Side-chain replacements in a minibinder against a Vibrio GGDEF protein

The target is a GGDEF domain-containing protein from Vibrio.

Target sequence: MEVGAKRDVSSVVQSICKIVDEYKAYNDFHGHLEGDEALRIISRLLKQTFTTKNDYLFRYGGDEFMAICFGQSSGDIENKVVTLRKMLNEVKLANPKALYAEQLTLSIGGVNVDLASDNVDRNFKMICDIADKQLYQIKENGRNNYNLVDCRLLKVELV

Starting binder sequence: MRRPPGETEEETFAHAQHVFTVYAAEVNLRRSRGHPRRYRKARRYIRSLLREAEERGWTEEAARLRRALAQ

Backbone model:
Amino acid sequence: MEVGAKRDVSSVVQSICKIVDEYKAYNDFHGHLEGDEALRIISRLLKQTFTTKNDYLFRYGGDEFMAICFGQSSGDIENKVVTLRKMLNEVKLANPKALYAEQLTLSIGGVNVDLASDNVDRNFKMICDIADKQLYQIKENGRNNYNLVDCRLLKVELV
Amino acid sequence: MRRPPGETEEETFAHAQHVFTVYAAEVNLRRSRGHPRRYRKARRYIRSLLREAEERGWTEEAARLRRALAQ
């Protein structure tokens, strides 16, 4: 038996929702052309950090992004999130009308699901709702943060 | 890195859901080996996902599903 094999993550999926904090304030100060450029910058940073062939990036809602990442550990995904936040912080997109930060930031909520587990709800919509709840809690607690949870720990009821 | 097509929020979510569902179906297919009835059922489901990908023009997912069926 091989010790330390990491092949059991092959059934692990991360659903990660991201929102650009106080994007309206950014547009109000800089104008919509600069707002659009900021979203393009964030899209580039996402592509630079979520680079594996099993990373899927989606944009919707104008200022919202989703990532689905397969076959990677929670630690690997957290490292990507931390790197993304550092890169965005270094771009220094000034947000003078914002209430919570001097720069444009991201709030990030995510959930880890093991598709091989019998205890895991495999309904994609419900998994996304769990990630959205983490995102909502971050926004209620000051924005500019991340929370990545294990679906097992949240105990999803069957409906 | 693959970029999903899709121009509406509804189309983007449907594509993301299909990407997730394909991966889950492949995990299930691998787990069903050695169980002939489960394996046949898992393969039928893969074919239905392939049909949807072809109808929607999701070419990367279609290619992935074809490879899964060839094994």
């Amino acid at each position: 038996m091989e010790v330390g094999a990491k092949r059991d993550v092959s059934s692990v999926v991360q659903s990660i929702c991201k929102i650009v904090d106080e994007y309206k304030a950014y547009n109000d100060f800089h104008g919509h052309l600069e707002g659009d450029e900021a979203l393009r910058i964030i899209s580039r940073l996402l592509k630079q950090t979520f680079t594996t062939k099993n990373d899927y990036l989606f944009r919707y809602g104008g200022d919202e992004f989703m990532a689905i990442c397969f076959g990677q550990s929670s630690g690997d995904i957290e490292n990507k999130v931390v790197t993304l936040r550092k890169m965005l912080n270094e771009v220094k997109l000034a947000n003078p009308k914002a209430l919570y930060a001097e720069q444009l930031t991201l709030s990030i909520g995510g959930v880890n699901v093991d598709l091989a587990s019998d205890n895991v709800d495999r309904n994609f919509k419900m998994i996304c709702d769990i990630a959205d709840k983490q995102l909502y809690q971050i926004k209620e607690n000051g924005r500019n943060n991340y929370n990545l949870v294990d679906c097992r720990l949240l105990k999803v009821e069957l409906v | 890195m693959r970029r999903p097509p899709g121009e509406t929020e509804e189309e983007t979510f449907a594509h993301a859901q299909h990407v997730f569902t394909v991966y889950a179906a492949e995990v299930n297919l691998r787990r069903s080996r050695g169980h002939p009835r489960r394996y046949r059922k898992a393969r039928r489901y893969i074919r239905s996902l392939l049909r949807e990908a072809e109808e929607r023009g999701w070419t990367e997912e279609a290619a992935r599903l074809r490879r899964a069926l060839a094994q």

All structures and effects on binding described here are computational predictions, not experimental measurements.

The first step makes the replacements E9I and R31K in the binder, and the design ranks about the same as the start. Ile9 still touches target Gly61 but cannot keep the glutamate's hydrogen bond to its backbone. Lys31 retains the hydrogen bond to the backbone of target Ala116 while losing the salt bridge with Asp118. Neither polar contact seems essential, and the starting design remains the reference.

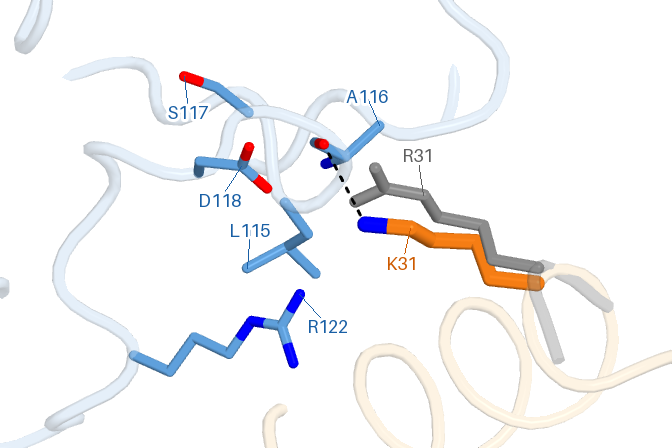
R31K beside target Ala116, Asp118 and Arg122, with the old side chain gray, the new one orange and the target's residues blue. In every panel, a dashed line is a polar contact in that particular model; a bond that most other predictions lack is treated as absent in the text.

With V19E and F20T, the design ranks far worse, and no reliable bound arrangement is predicted. Both positions lie in the binder's first helix, where Val19 rested on target Tyr56, Phe58 and Phe70, and Phe20 lay among Val13, Leu115, Phe124 and Ile127. A charge and a small polar group probably suit this hydrophobic surface poorly, though their effects cannot be separated.

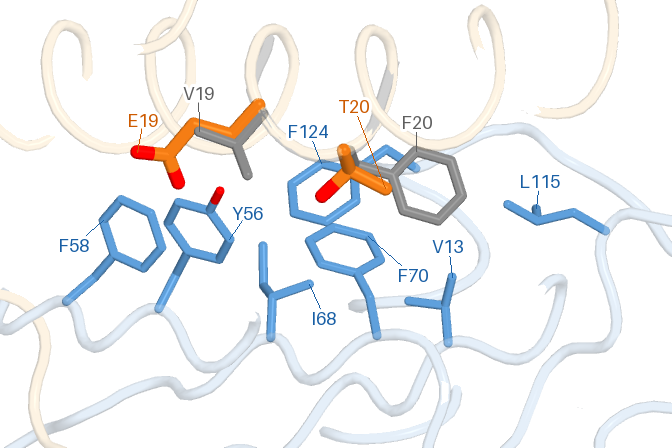
V19E and F20T laid onto the earlier design's pose, with target Val13, Tyr56, Phe58, Leu115 and Phe124.

Next come Q17D and E60R, and the design ranks better. Asp17 touches target Phe124 just as the glutamine did. In the binder's third helix, Glu60 had no lasting contact, whereas Arg60 hydrogen-bonds to the backbone of target Lys53 and Asp55 and lies against Tyr56. Arginine's reach and hydrogen-bond donors make it the likelier contributor. Both replacements enter the reference.

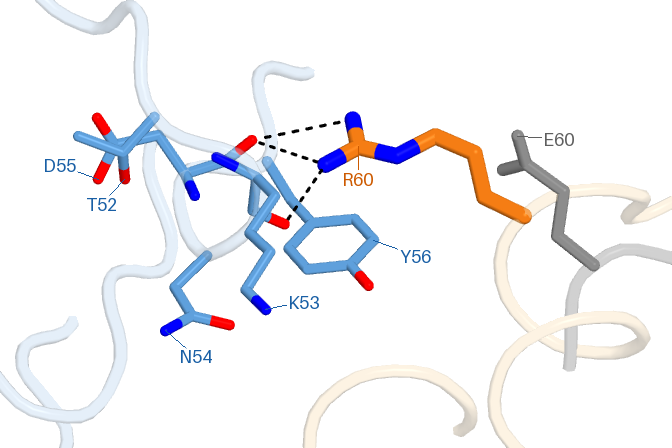
E60R beside target Lys53, Asp55 and Tyr56.

The pair T12V and N28Q ranks better than that reference and is carried forward. Val12 meets the same target rings as the threonine, Phe58 and Tyr60, with a methyl group in place of a hydroxyl. Gln28, longer than the asparagine that made no regular contact, hydrogen-bonds to the backbone of target Leu115. Either could account for the gain.

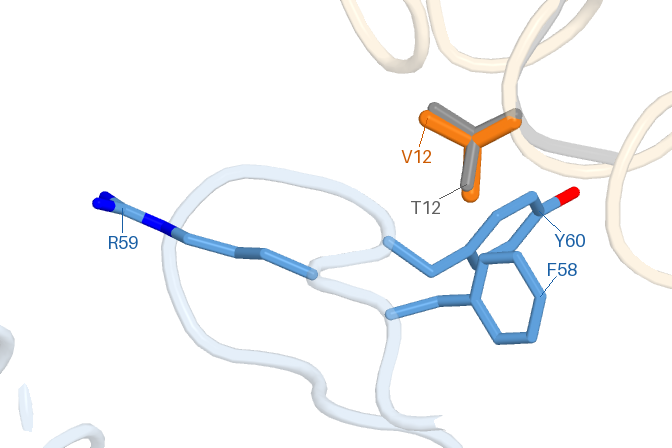
T12V against target Phe58 and Tyr60.

After E9K and Y23I, the design ranks better and becomes the reference. Reversing the charge at binder position 9 creates a salt bridge with target Glu64 and preserves contact with Tyr60. Ile23 stays on target Val13 and Phe70 but gives up the tyrosine's contacts with Tyr56, Ile68 and the Asn54 backbone. Meanwhile, binder Arg64 gains a hydrogen bond to target Tyr56, perhaps because the smaller residue leaves it room.

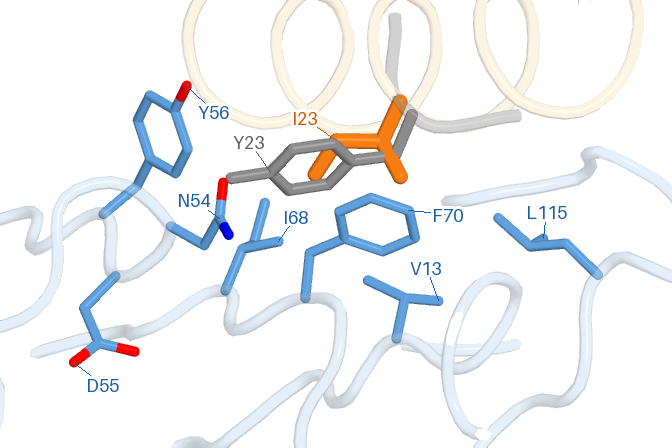
Y23I among target Val13, Asn54, Tyr56, Ile68 and Phe70.

M1I with R30T leaves the ranking essentially unchanged, and the reference stands. At the binder's N-terminus, Met1 only grazed target Arg59, while Ile1 settles among Leu46, Leu57, Phe65 and their neighbours. Thr30 loses the arginine's hydrogen bonds to target Ser10 and Ser11. Gain and loss may cancel, or both may matter little.

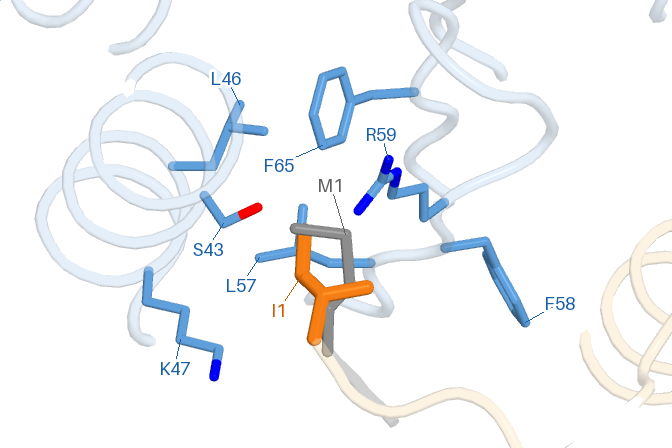
M1I with target Leu46, Leu57, Arg59 and Phe65.

The step with F20Y and R31Q ranks level with the reference, so neither is kept. Tyr20 preserves the phenylalanine's contacts with target Val13, Leu115, Phe124 and Ile127 and also touches Asn123. Gln31 leans on target Ala116 as the arginine did. The site around position 20 appears to tolerate a hydroxyl on the ring.

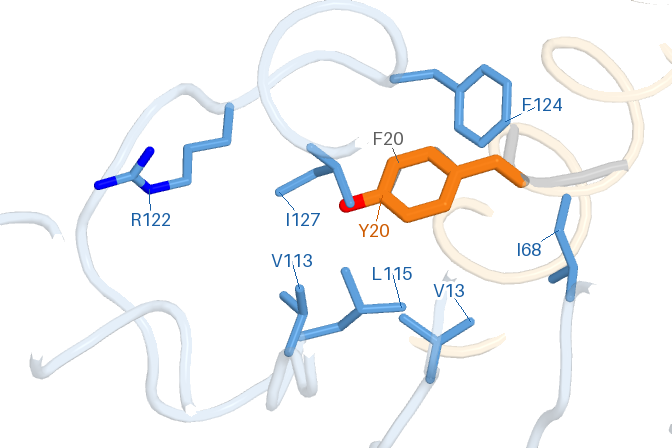
F20Y among target Val13, Leu115, Phe124 and Ile127.

V19A and R30N give a design that ranks worse. Ala19 still reaches target Tyr56 but loses Phe58 and Ile68, and Asn30 drops the bonds to target Ser10 and Ser11. Since those bonds were lost in the previous change at position 30 without a net cost, the shrunken side chain at 19 is the stronger suspect.

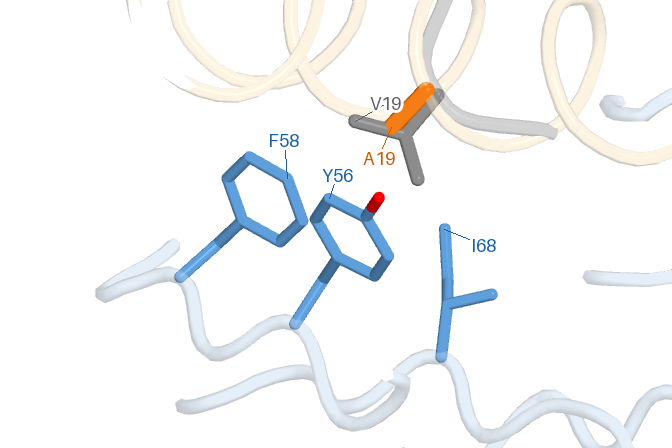
V19A beside target Tyr56, Phe58 and Ile68.

Combining M1I with R60F ranks worse than the reference. This time Ile1 touches only target Phe58, so its earlier placement looks unreliable. Phe60 cannot donate the arginine's hydrogen bonds to the backbone of target Lys53 and Asp55, and it leaves Tyr56 as well. This supports the inference that binder Arg60 is useful.

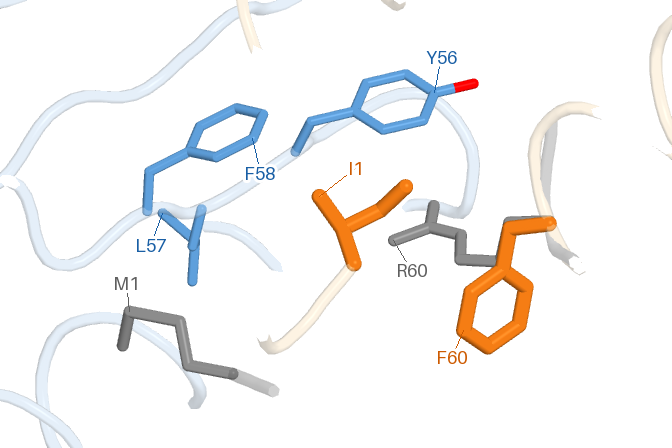
M1I and R60F, with the old binder laid onto the new pose, near target Tyr56, Leu57 and Phe58.

The design carrying D17F and F20V ranks far worse. Phe17 adds a contact with target Asp121, but Val20 loses Val13, Leu115 and Ile127, touching Ile68, Val120 and Phe124 instead. Binder Phe13 and Val19 also shed contacts. Valine may be too small to fill the site, letting the helix shift, although the new ring at 17 could share the blame.

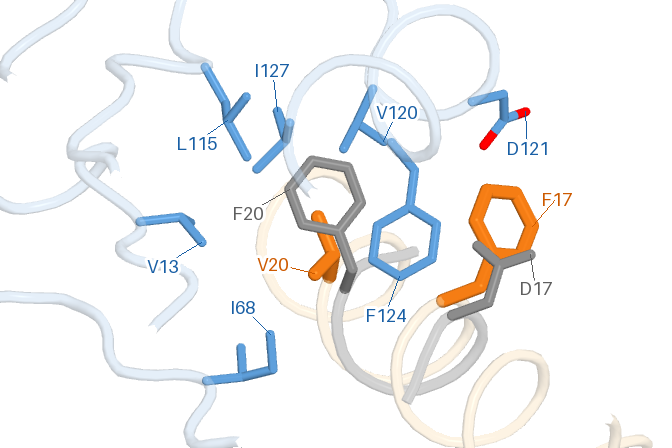
D17F and F20V with target Val13, Leu115, Asp121, Phe124 and Ile127.

V12K together with F20R ranks far worse than the reference. Lys12 gains a hydrogen bond to the backbone of target Arg59 but leaves Phe58. Arg20 touches target Ile68 and Phe124 and loses Val13, Leu115 and Ile127. Arginine is large enough, but its charge is probably costly among these nonpolar side chains.

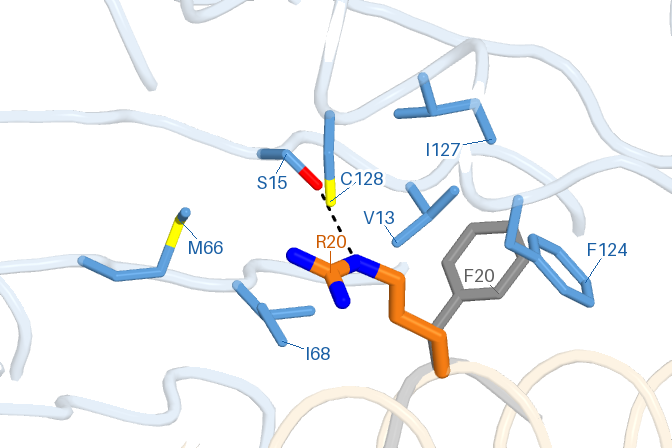
F20R among target Val13, Ile68, Phe124 and Ile127.

With I23L and E61I, the design ranks better and takes over as the reference. Leu23 contacts target Val13 and Phe70, as the isoleucine did, and leucine is generally more at home in a helix. In the third helix, Glu61 only brushed target Tyr56, while Ile61 offers that ring a nonpolar partner. Binder Val27 also gains contact with target Ala116. Either replacement may be responsible.

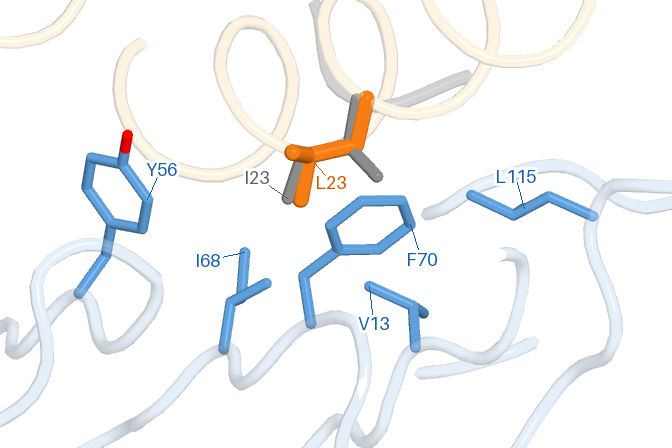
I23L among target Val13, Tyr56 and Phe70.

K9E and F13L make no appreciable difference to the ranking and are not retained. Glu9 loses the salt bridge with target Glu64, and Leu13 keeps target Tyr60 while losing Phe124 and Lys125. The contacts do not explain why so little changes, but the result cautions against crediting the earlier gain to that salt bridge.

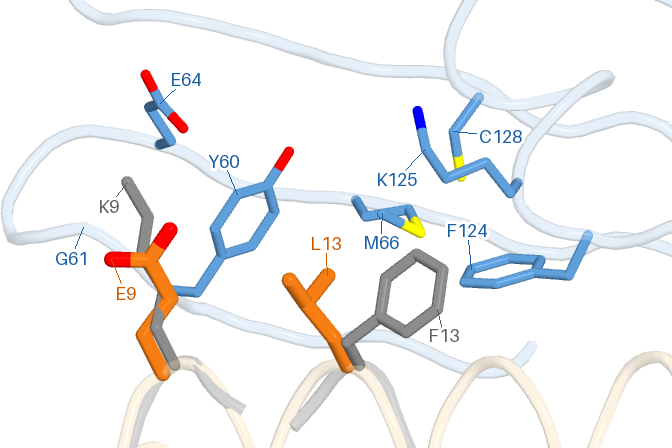
K9E and F13L near target Tyr60, Glu64, Phe124 and Lys125.

For K9A with A24P, the design ranks far worse. Ala9 loses the salt bridge and hardly reaches target Tyr60. Pro24 still touches target Leu115, but binder Val27, a turn further along, loses Phe70, Leu115 and Ala116. Position 9 has tolerated other replacements, so the probable cause is proline, which lacks a backbone NH and tends to bend a helix.

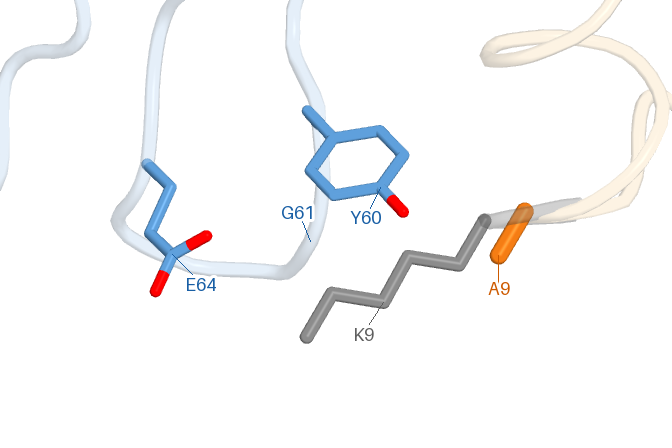
K9A near target Tyr60, Gly61 and Glu64.

The replacements V19I and R64K rank worse. Ile19 keeps the valine's contacts with target Tyr56, Phe58 and Ile68. Lys64, in the third helix, loses the arginine's hydrogen bonds to target Asn54 and Tyr56. The lost bonds are the clearer explanation, suggesting that arginine's shape matters here beyond its charge, though a poorer fit of isoleucine is not excluded.

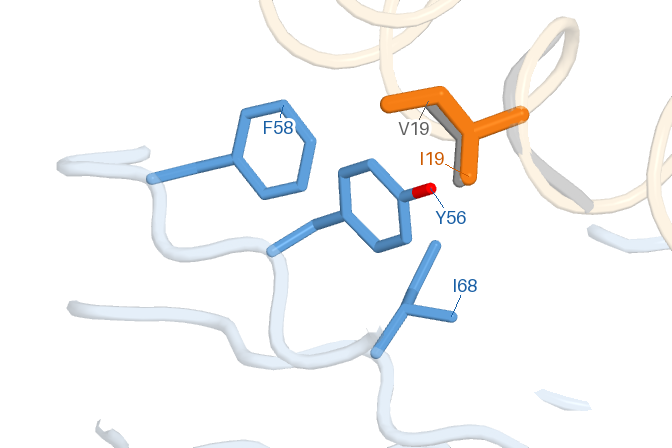
V19I against target Tyr56, Phe58 and Ile68.

K9H with A16S ranks about the same, leaving the reference in place. His9 stays on target Tyr60 without the salt bridge. Ser16 keeps the alanine's contacts with target Phe58 and Phe124 and adds a hydrogen bond to Tyr60, which may just repay the cost of placing a hydroxyl between aromatic rings.

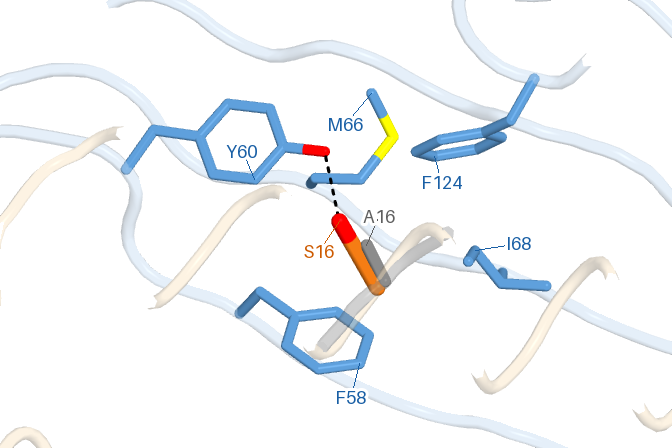
A16S among target Phe58, Tyr60 and Phe124.

V19L and F20I yield a design that ranks on a par with the reference and is not carried forward. Leu19 contacts the same target residues as the valine. Ile20 keeps target Val13, Phe124 and Ile127 and trades Leu115 for Ile68. An aromatic ring is therefore not required at 20, at least beside Leu19, which may help fill the space.

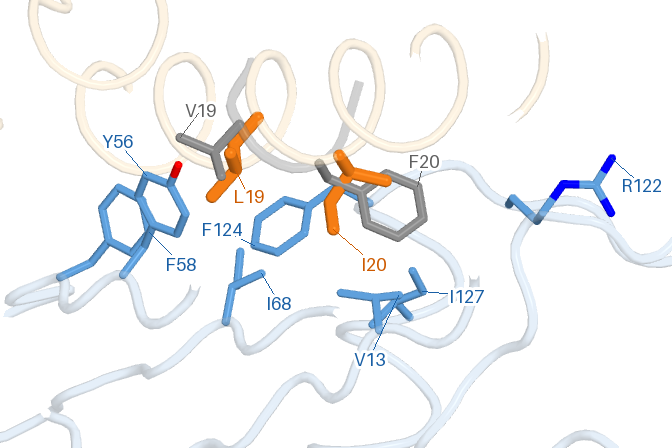
V19L and F20I among target Val13, Tyr56, Phe58, Ile68, Phe124 and Ile127.

The best design is the reference reached with I23L and E61I. It ranks far better than the start, has a confidently predicted interface, and carries E9K, T12V, Q17D, Y23L, N28Q, E60R and E61I.

Final binder sequence: MRRPPGETKEEVFAHADHVFTVLAAEVQLRRSRGHPRRYRKARRYIRSLLREAEERGWTRIAARLRRALAQ

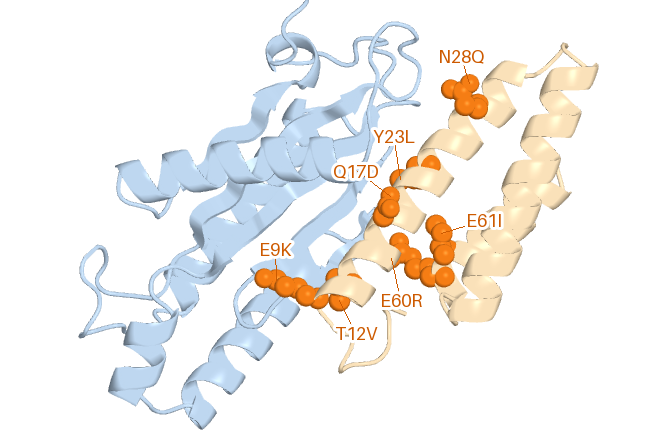
The final complex, with the target pale blue, the binder pale orange and the side chains that differ from the start as orange spheres.

The predictions favor an unbroken first helix laying nonpolar side chains on the target's Val13, Tyr56, Phe58, Ile68, Phe70, Leu115, Phe124 and Ile127. Binder position 20 appears central and suits phenylalanine, tyrosine or, alongside Leu19, isoleucine. Valine or leucine suits 19, and the best design has valine at 12, leucine at 23 and a small residue at 16. From the third helix, the predictions favor arginines at 60 and 64, hydrogen-bonding to the target from Lys53 to Tyr56, with nonpolar Ile61 against Tyr56. Binder positions 9, 13, 30 and 31 seem more forgiving. The changes to avoid, each tested only as part of a pair, are charged or undersized side chains at 19 and 20, proline at 24, and loss of either third-helix arginine.